# Designing a minibinder against a bacterial DNA methyltransferase

The target is a bacterial protein annotated as 6-O-methylguanine DNA methyltransferase, a family known for repairing alkylated DNA. Its binding site combines helical segments with loops and presents aromatic, proline and arginine side chains.

Target sequence: MSAEEETSFRGASVYERIYAITRRIPPGRLASYAQIAAIEGHCTPRMVGYAMAAVGARPVPWQRVINSRGTISERRHGGGTGRQRQLLENEGVVFDRYGRVDFEVFGWSGPDWGWLDDNGFFPAPPPSNPRRRRRMSRELDAR

Starting binder, 73 residues: MSLREKVERRRERFEEWKANLQKNYAFSLREQAERGEGEDEEEDEEDEEAFKENMEYAKEQISLLDELLEALQ

The predicted pose of the binder on its target:
């Protein structure tokens, strides 16, 4: 995994593409599984979870990927939630008393358009806490 | 490259992405059916929620880009 910056990821496997996107997440910032899947464009959030679980010794900041609720999923890391949380806290991420992070503060905005285009990736909205998913149904058109 | 051509290109990217979202979610539903109920229900909910939100986002972006293309006639 030594040539991540060299060439286009257009022909790479889904897992390699997921790992390439994940490496773009800065320290102290968080992506959701859904955000990564949307950027990759040919997979689902579940597949991103599988890729994170399969990361092995690769230099991929898998700890920076959490579920869309802003919490750490035990199943996707083999029961190692304490390790992931500690890694994130060392990067400056703050969890509330329910184990949730605020994506308004810590959410990753995604890679720039140039990088997306160069690598055959897609734009995606940044992650938001669950209430964002219901905004369209409750506001402008409801009047 | 003209502004109009840039907008058309971006619109095409969102259309491609929208088509991929539909294909990917159809695959997710088939896997869910083959696996049976219910031990991965949190992950299945996340797949569905992501699909709905991303489809709405793609449609919104395409609509905005269509408005731009009309203005650039």

All structures and effects on binding described here are computed by a predictive model, not measured.

The binder's first helix runs past target W113, F122 and H42, with binder W17 resting against target A38, F122 and A124. A loop and an acidic second helix face target R46, R75 and R76. Every mutation is in the binder, and each mutant is compared with its parent, the best design so far.

## 1. Mutant R35E

For R35E, predicted target affinity is lower than the parent's. Binder R35, in the first helix, sits near the like charge of target R46, and glutamate turns that repulsion into a salt bridge. However, binder D40 loses its own bridge to R46, and binder E43 stops packing there. The new pair may simply displace existing ones. The starting design remains the parent.

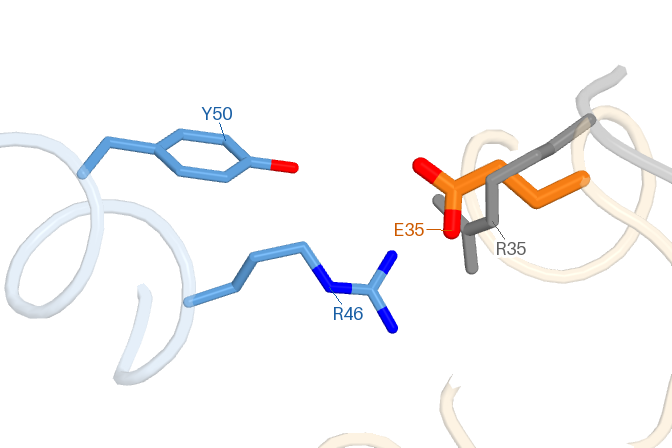
R35E near target R46 and Y50, with the old side chain gray, the new one orange and target residues blue. Only one of the repeated predictions is pictured each time, with dashes for its possible hydrogen bonds; only those that persist from model to model count as bonds in the text.

## 2. Mutant E43Y

The E43Y mutant's predicted affinity probably stays level with the parent's. In the second helix, tyrosine keeps the glutamate's packing against target R46 but gives up salt bridges to target R75 and R76. Binder E42 gains hydrogen bonds to target N67 and S73, while binder E53 leaves target R133. These changes may roughly cancel, and the mutation is not kept.

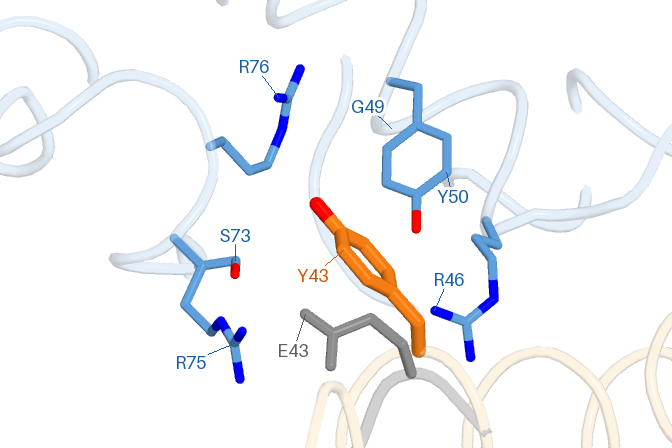
E43Y with target R46, R75 and R76.

## 3. Mutant N20L

Computed affinity after N20L stands above that of the parent. In the first helix, asparagine hydrogen-bonds to target H42, whereas leucine packs against both H42 and target F122. Covering these rings with a nonpolar side chain is plausibly worth more than an exposed hydrogen bond, for which water competes. This mutant becomes the parent.

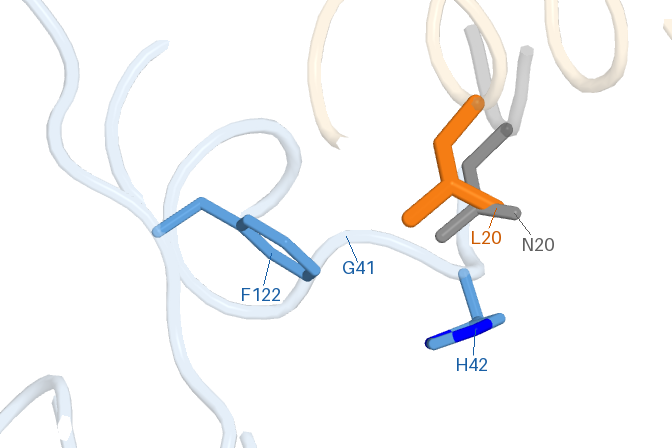
N20L with target G41, H42 and F122.

## 4. Mutant E42P, E49D, E53D

The mutant combining E42P, E49D and E53D seems, in the model, to bind less strongly than the parent. Proline removes binder E42's salt bridge to target R69. The aspartates replace glutamates that have no steady contact, and only graze target R133 and S128. The binder shifts, and its D40 loses a bridge to target R46. Proline may also disturb the second helix, though its effect is not isolated. The parent stays.

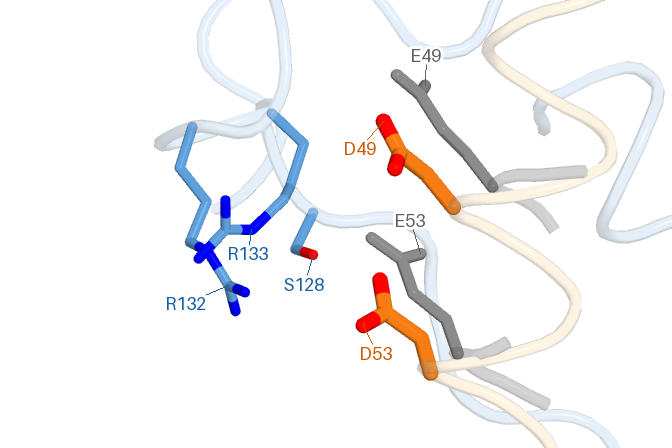
E49D and E53D near target S128, R132 and R133.

## 5. Mutant R35E, E43D

Together, R35E and E43D are a predicted loss for binding. Binder E35 now only brushes target R46. Position 43 gives up packing and a salt bridge with R46, and as aspartate pairs with target R76. Since R35E also fares worse alone, this result says little about D43. Neither is kept.

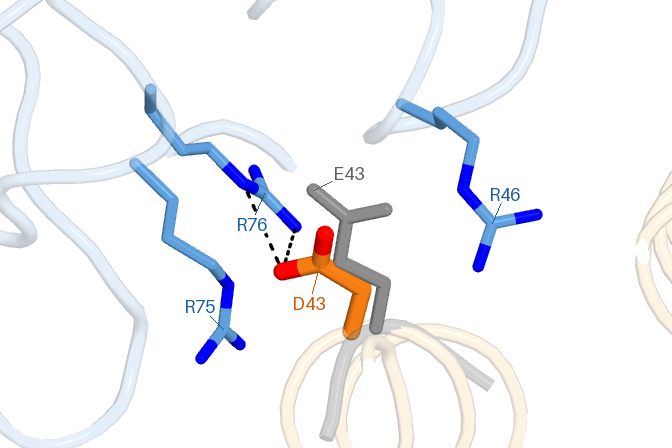
E43D with target R46, R75 and R76.

## 6. Mutant F14Y, E53D

For F14Y with E53D, modelled affinity is similar to the parent's. In the first helix, tyrosine retains phenylalanine's packing on target P123 and also reaches target W113, while binder D47 loses touch with target P45. Neither acid at binder position 53 makes a steady contact. Either aromatic ring appears acceptable at position 14, and the parent is unchanged.

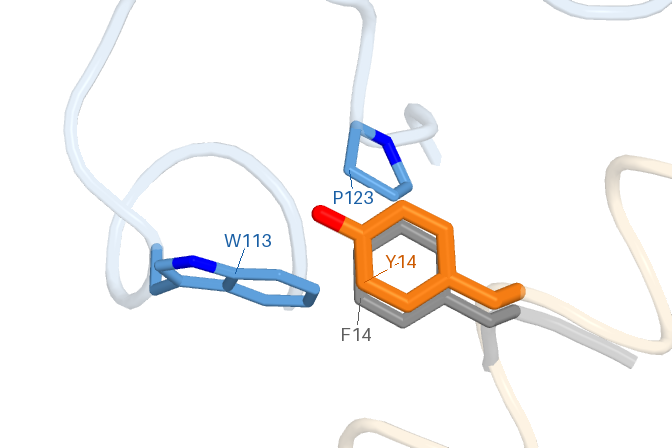
F14Y with target W113 and P123.

## 7. Mutant L20T, Y57F

With L20T and Y57F, predicted affinity probably sinks far below the parent's. Leucine packs on target H42 and F122, but the shorter, more polar threonine scarcely reaches target G41 and F122. In the second helix, phenylalanine preserves tyrosine's contact with target P125. The lost leucine packing is therefore the likelier cause. The mutant is discarded.

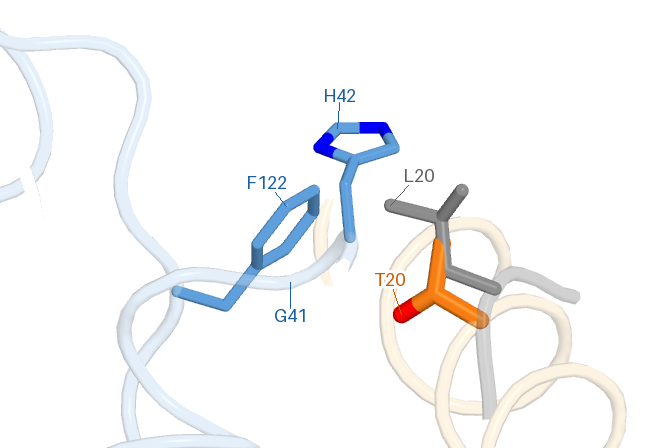
L20T with target G41, H42 and F122.

## 8. Mutant L20M, E45V, E56L

Expected affinity after L20M, E45V and E56L stands below that of the parent. Methionine keeps leucine's contact with target H42 but misses target F122, which binder E16 also leaves. Valine drops a faint contact with target R69, and L56 makes only a faint one with target L140. Nonpolar character alone may be insufficient at position 20, although the other mutations cloud this inference. None is retained.

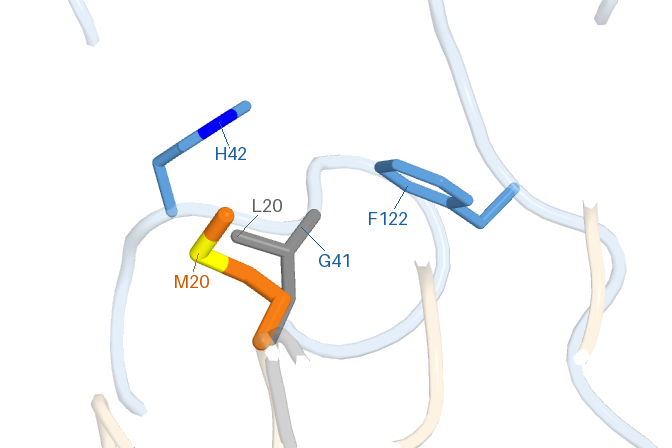
L20M with target G41, H42 and F122.

## 9. Mutant E43D, E48N, Y57F

The E43D, E48N, Y57F mutant appears, by prediction, to bind more strongly than the parent. Position 43 trades its contacts with target R46 for salt bridges to target R69 and R76. Position 48 has no steady contact before or after, and F57 still packs on target P125. Binder E39 gains packing and a backbone hydrogen bond with target R75, and binder L20 reaches target G41, while binder E46 loses hydrogen bonds to target S68.

The shorter acid may fit the arginine cluster better, but E43D and Y57F have each appeared in a poorer mutant, and no mutation here is tested alone. All three join L20 in the new parent.

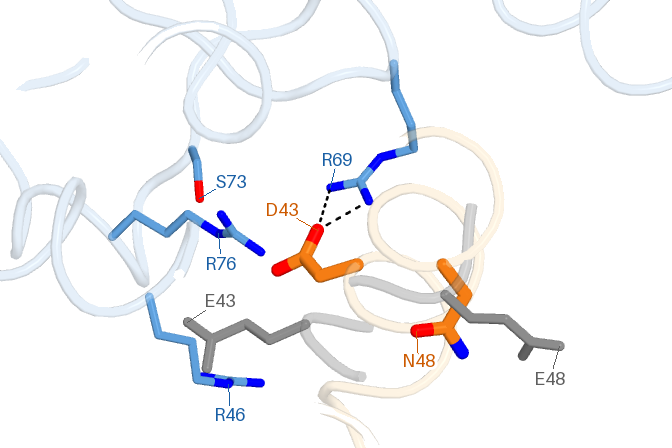
E43D and E48N, shown with target R46, R69, S73 and R76.

## 10. Mutant N24R

N24R is a large predicted loss for binding. Asparagine, in the first helix, hydrogen-bonds to the backbone of target G41. Arginine instead bonds to the backbone of target C43 and packs on target T44. Farther away, binder E39, D43 and F51 lose contacts with target R75, R69 and P45, respectively. A long, positive side chain may unsettle the fit on this arginine-rich surface. The parent stays.

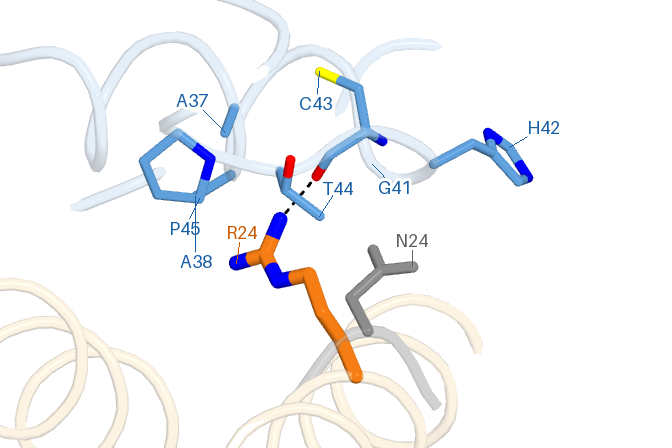
N24R with target G41, H42, C43 and T44.

## 11. Mutant E16K, F27A, E46H

For E16K, F27A and E46H together, computed affinity is similar to the parent's. Lysine packs on target F122 as glutamate does. Alanine nearly vacates target T44, but binder S28 and E31 make contact there instead. Histidine gives up salt bridges to target R133 and R134 while packing on target S68, R69 and P130. Gains may offset losses, and the mutations are not kept.

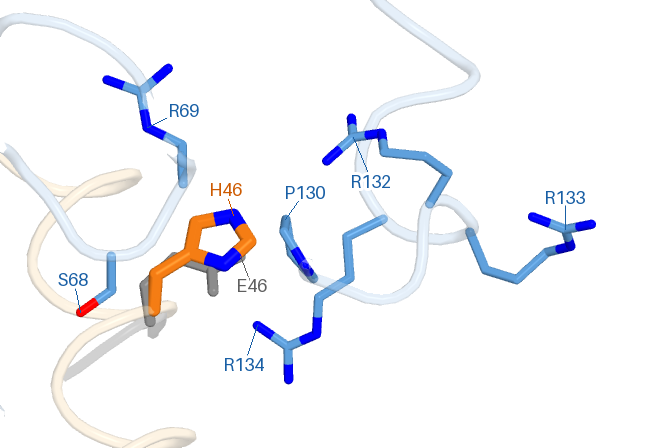
E46H with target S68, R69, P130, R133 and R134.

## 12. Mutant E16N, W17L, N24L

With E16N, W17L and N24L, modelled affinity probably falls far below the parent's. Binder W17 hydrogen-bonds to the backbone of target A38 and packs on target A38, F122, P123 and A124. Leucine cannot donate that bond and reaches only target G41 and F122. Binder N16 loses F122, and L24 exchanges the hydrogen bond to G41 for packing on target H42. The binder shifts, pulling its L20 off F122. Removing the broad indole ring is a plausible cause, though not an isolated one. The mutant is discarded.

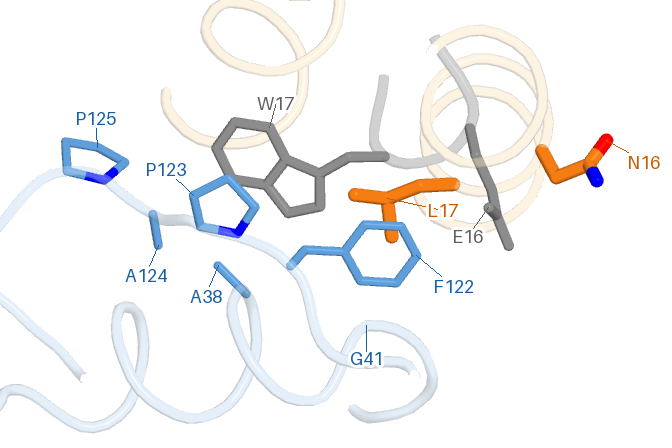
W17L and E16N with target A38, G41, F122, P123 and A124.

## 13. Mutant K52E, S63A

Predicted affinity after K52E and S63A stands far below that of the parent. Neither second-helix position steadily touches the target, before or after. Binder W17, L20 and E39 lose contacts with target P123, G41 and R75, respectively, while binder D43 gains a bridge to target R46. The contacts do not explain why these mutations cost so much. The parent stays.

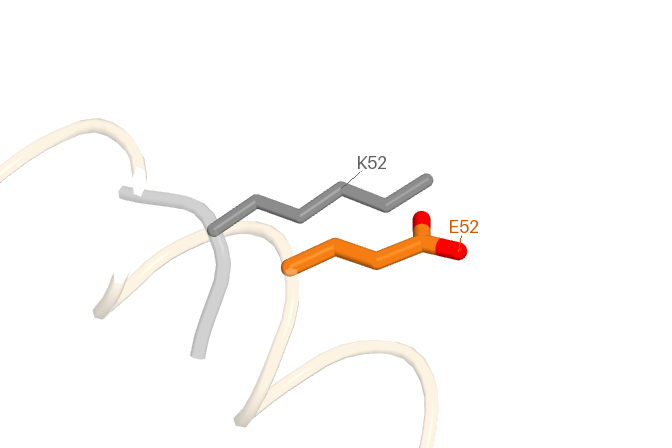
K52E, with no target residue close enough to be drawn.

## 14. Mutant D44Y

In the model, D44Y seems to bind far less strongly than the parent. Binder D44, in the second helix, forms a salt bridge with target R46, which the bulky, neutral tyrosine hardly touches. Binder E39 also leaves target R75, and binder D43 loses its bridge to target R69. The aspartate may help position the whole acidic stretch, and it is retained.

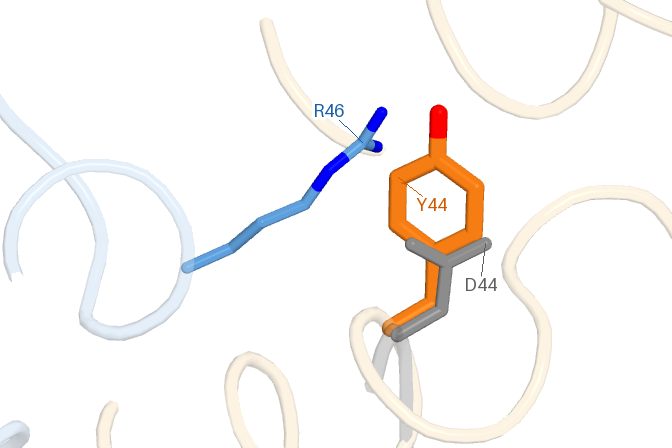
D44Y near target R46, with the old binder laid onto the new pose.

## 15. Mutant L20N, D44A

Combining L20N and D44A is a large predicted loss for binding. Asparagine replaces leucine's packing on target G41, H42 and F122 with a hydrogen bond to H42. Alanine removes the salt bridge to target R46, and binder E39 again leaves target R75. Both mutations may contribute, since single mutants favor leucine over asparagine at 20 and aspartate over tyrosine at 44. Neither is kept.

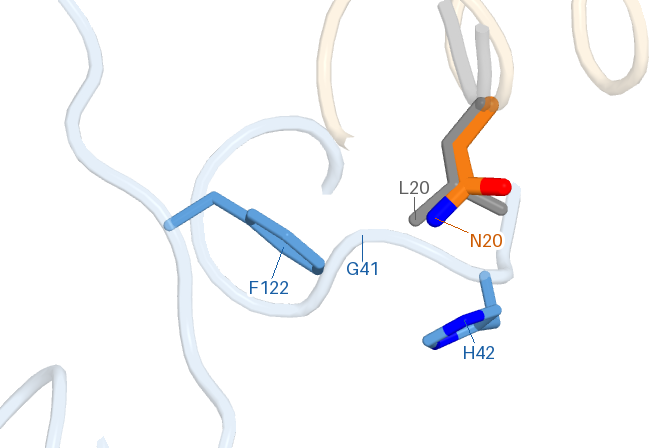
L20N with target G41, H42 and F122.

## 16. Mutant E42K, D47S, E53K

For E42K, D47S and E53K together, expected affinity is lower than the parent's. These second-helix mutations remove salt bridges to target R69, R76 and R133, respectively. Binder K42 still packs on R69, but S47 keeps little of the aspartate's contact with target P45, and K53 merely grazes target S128. Losing negative charge opposite these arginines is a reasonable explanation. The parent stays.

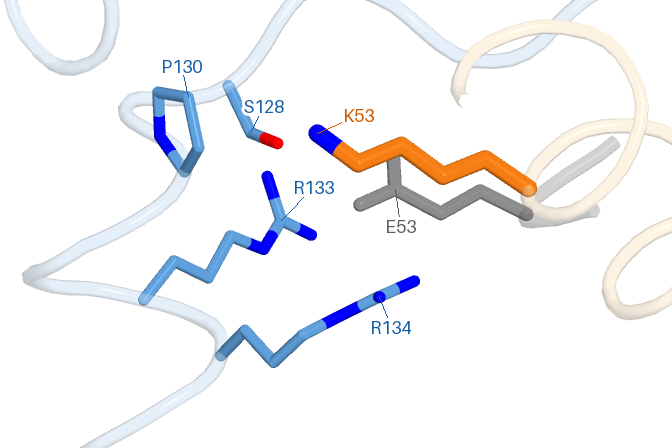
E53K with target S128, P130, R133 and R134.

## 17. Mutant R10E

The R10E mutant's computed affinity probably sinks far below the parent's. Both arginine and glutamate pack on target W113 from the first helix, but a positive group generally suits an aromatic face better, and target D117 lies in the same region. Binder W17, L20 and E39 also lose contacts, as in mutant 13, so charge may not be the whole explanation. The mutation is dropped.

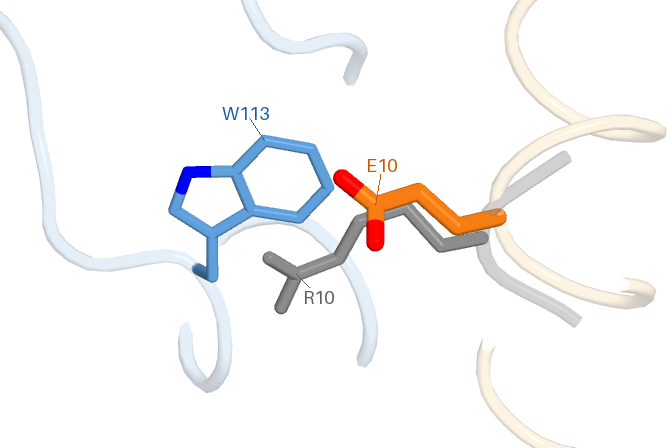
R10E with target W113.

## 18. Mutant R10K, N24V

Predicted affinity after R10K and N24V stands above that of the parent. Lysine preserves both the positive charge and the packing on target W113. Valine gives up the hydrogen bond to target G41 and packs on target H42 and T44, although binder L20 leaves G41 and binder F14 leaves W113. Compact nonpolar packing may suit this loop, but the two mutations cannot be separated. Both are kept.

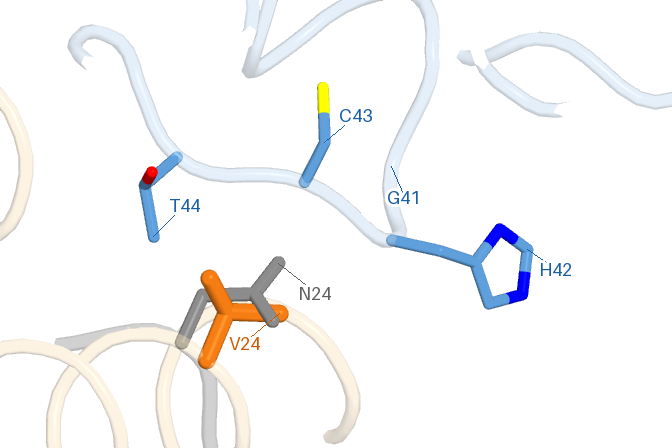
N24V with target G41, H42, C43 and T44.

## The final design

Mutant 18 is the best design overall, carrying R10K, N20L, N24V, E43D, E48N and Y57F. It is predicted to bind far better than the starting design, with a confidently modelled interface.

Final sequence: MSLREKVERKRERFEEWKALLQKVYAFSLREQAERGEGEDEEDDEEDNEAFKENMEFAKEQISLLDELLEALQ

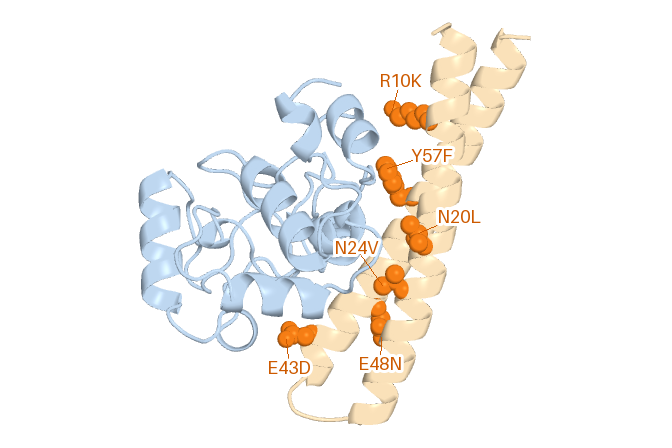
The final complex, with the target pale blue, the binder pale orange and side chains that differ from the start shown as orange spheres.

## What the target asks of a binder

Along the first helix, the predictions favor close packing. Leucine at binder position 20, spanning target H42 and F122, is the only improvement shown by a single mutation. It works alongside an aromatic ring at 14 against target P123, tryptophan at 17 against target F122 to A124, and valine at 24 against target H42 and T44. A positive side chain is favored at binder position 10, beside target W113, while binder R13 pairs with target D117.

Along the loop and second helix, the predictions favor acids facing target R46, R69, R75 and R76. Binder E39, D40, E42, D43 and D47 supply the final salt bridges. Binder D44 also appears worth keeping, since both mutants lacking it fare far worse, although its bridge is not evident in the final model. Binder F51 and F57 add aromatic packing on target P45 and P125.

The predictions discourage small polar residues at binder position 20, arginine at 24, glutamate at 10 or 35 and, less certainly, replacing W17 or stripping acids from the second helix. A new salt bridge need not improve predicted binding, and even positions away from the target cannot be assumed free to change.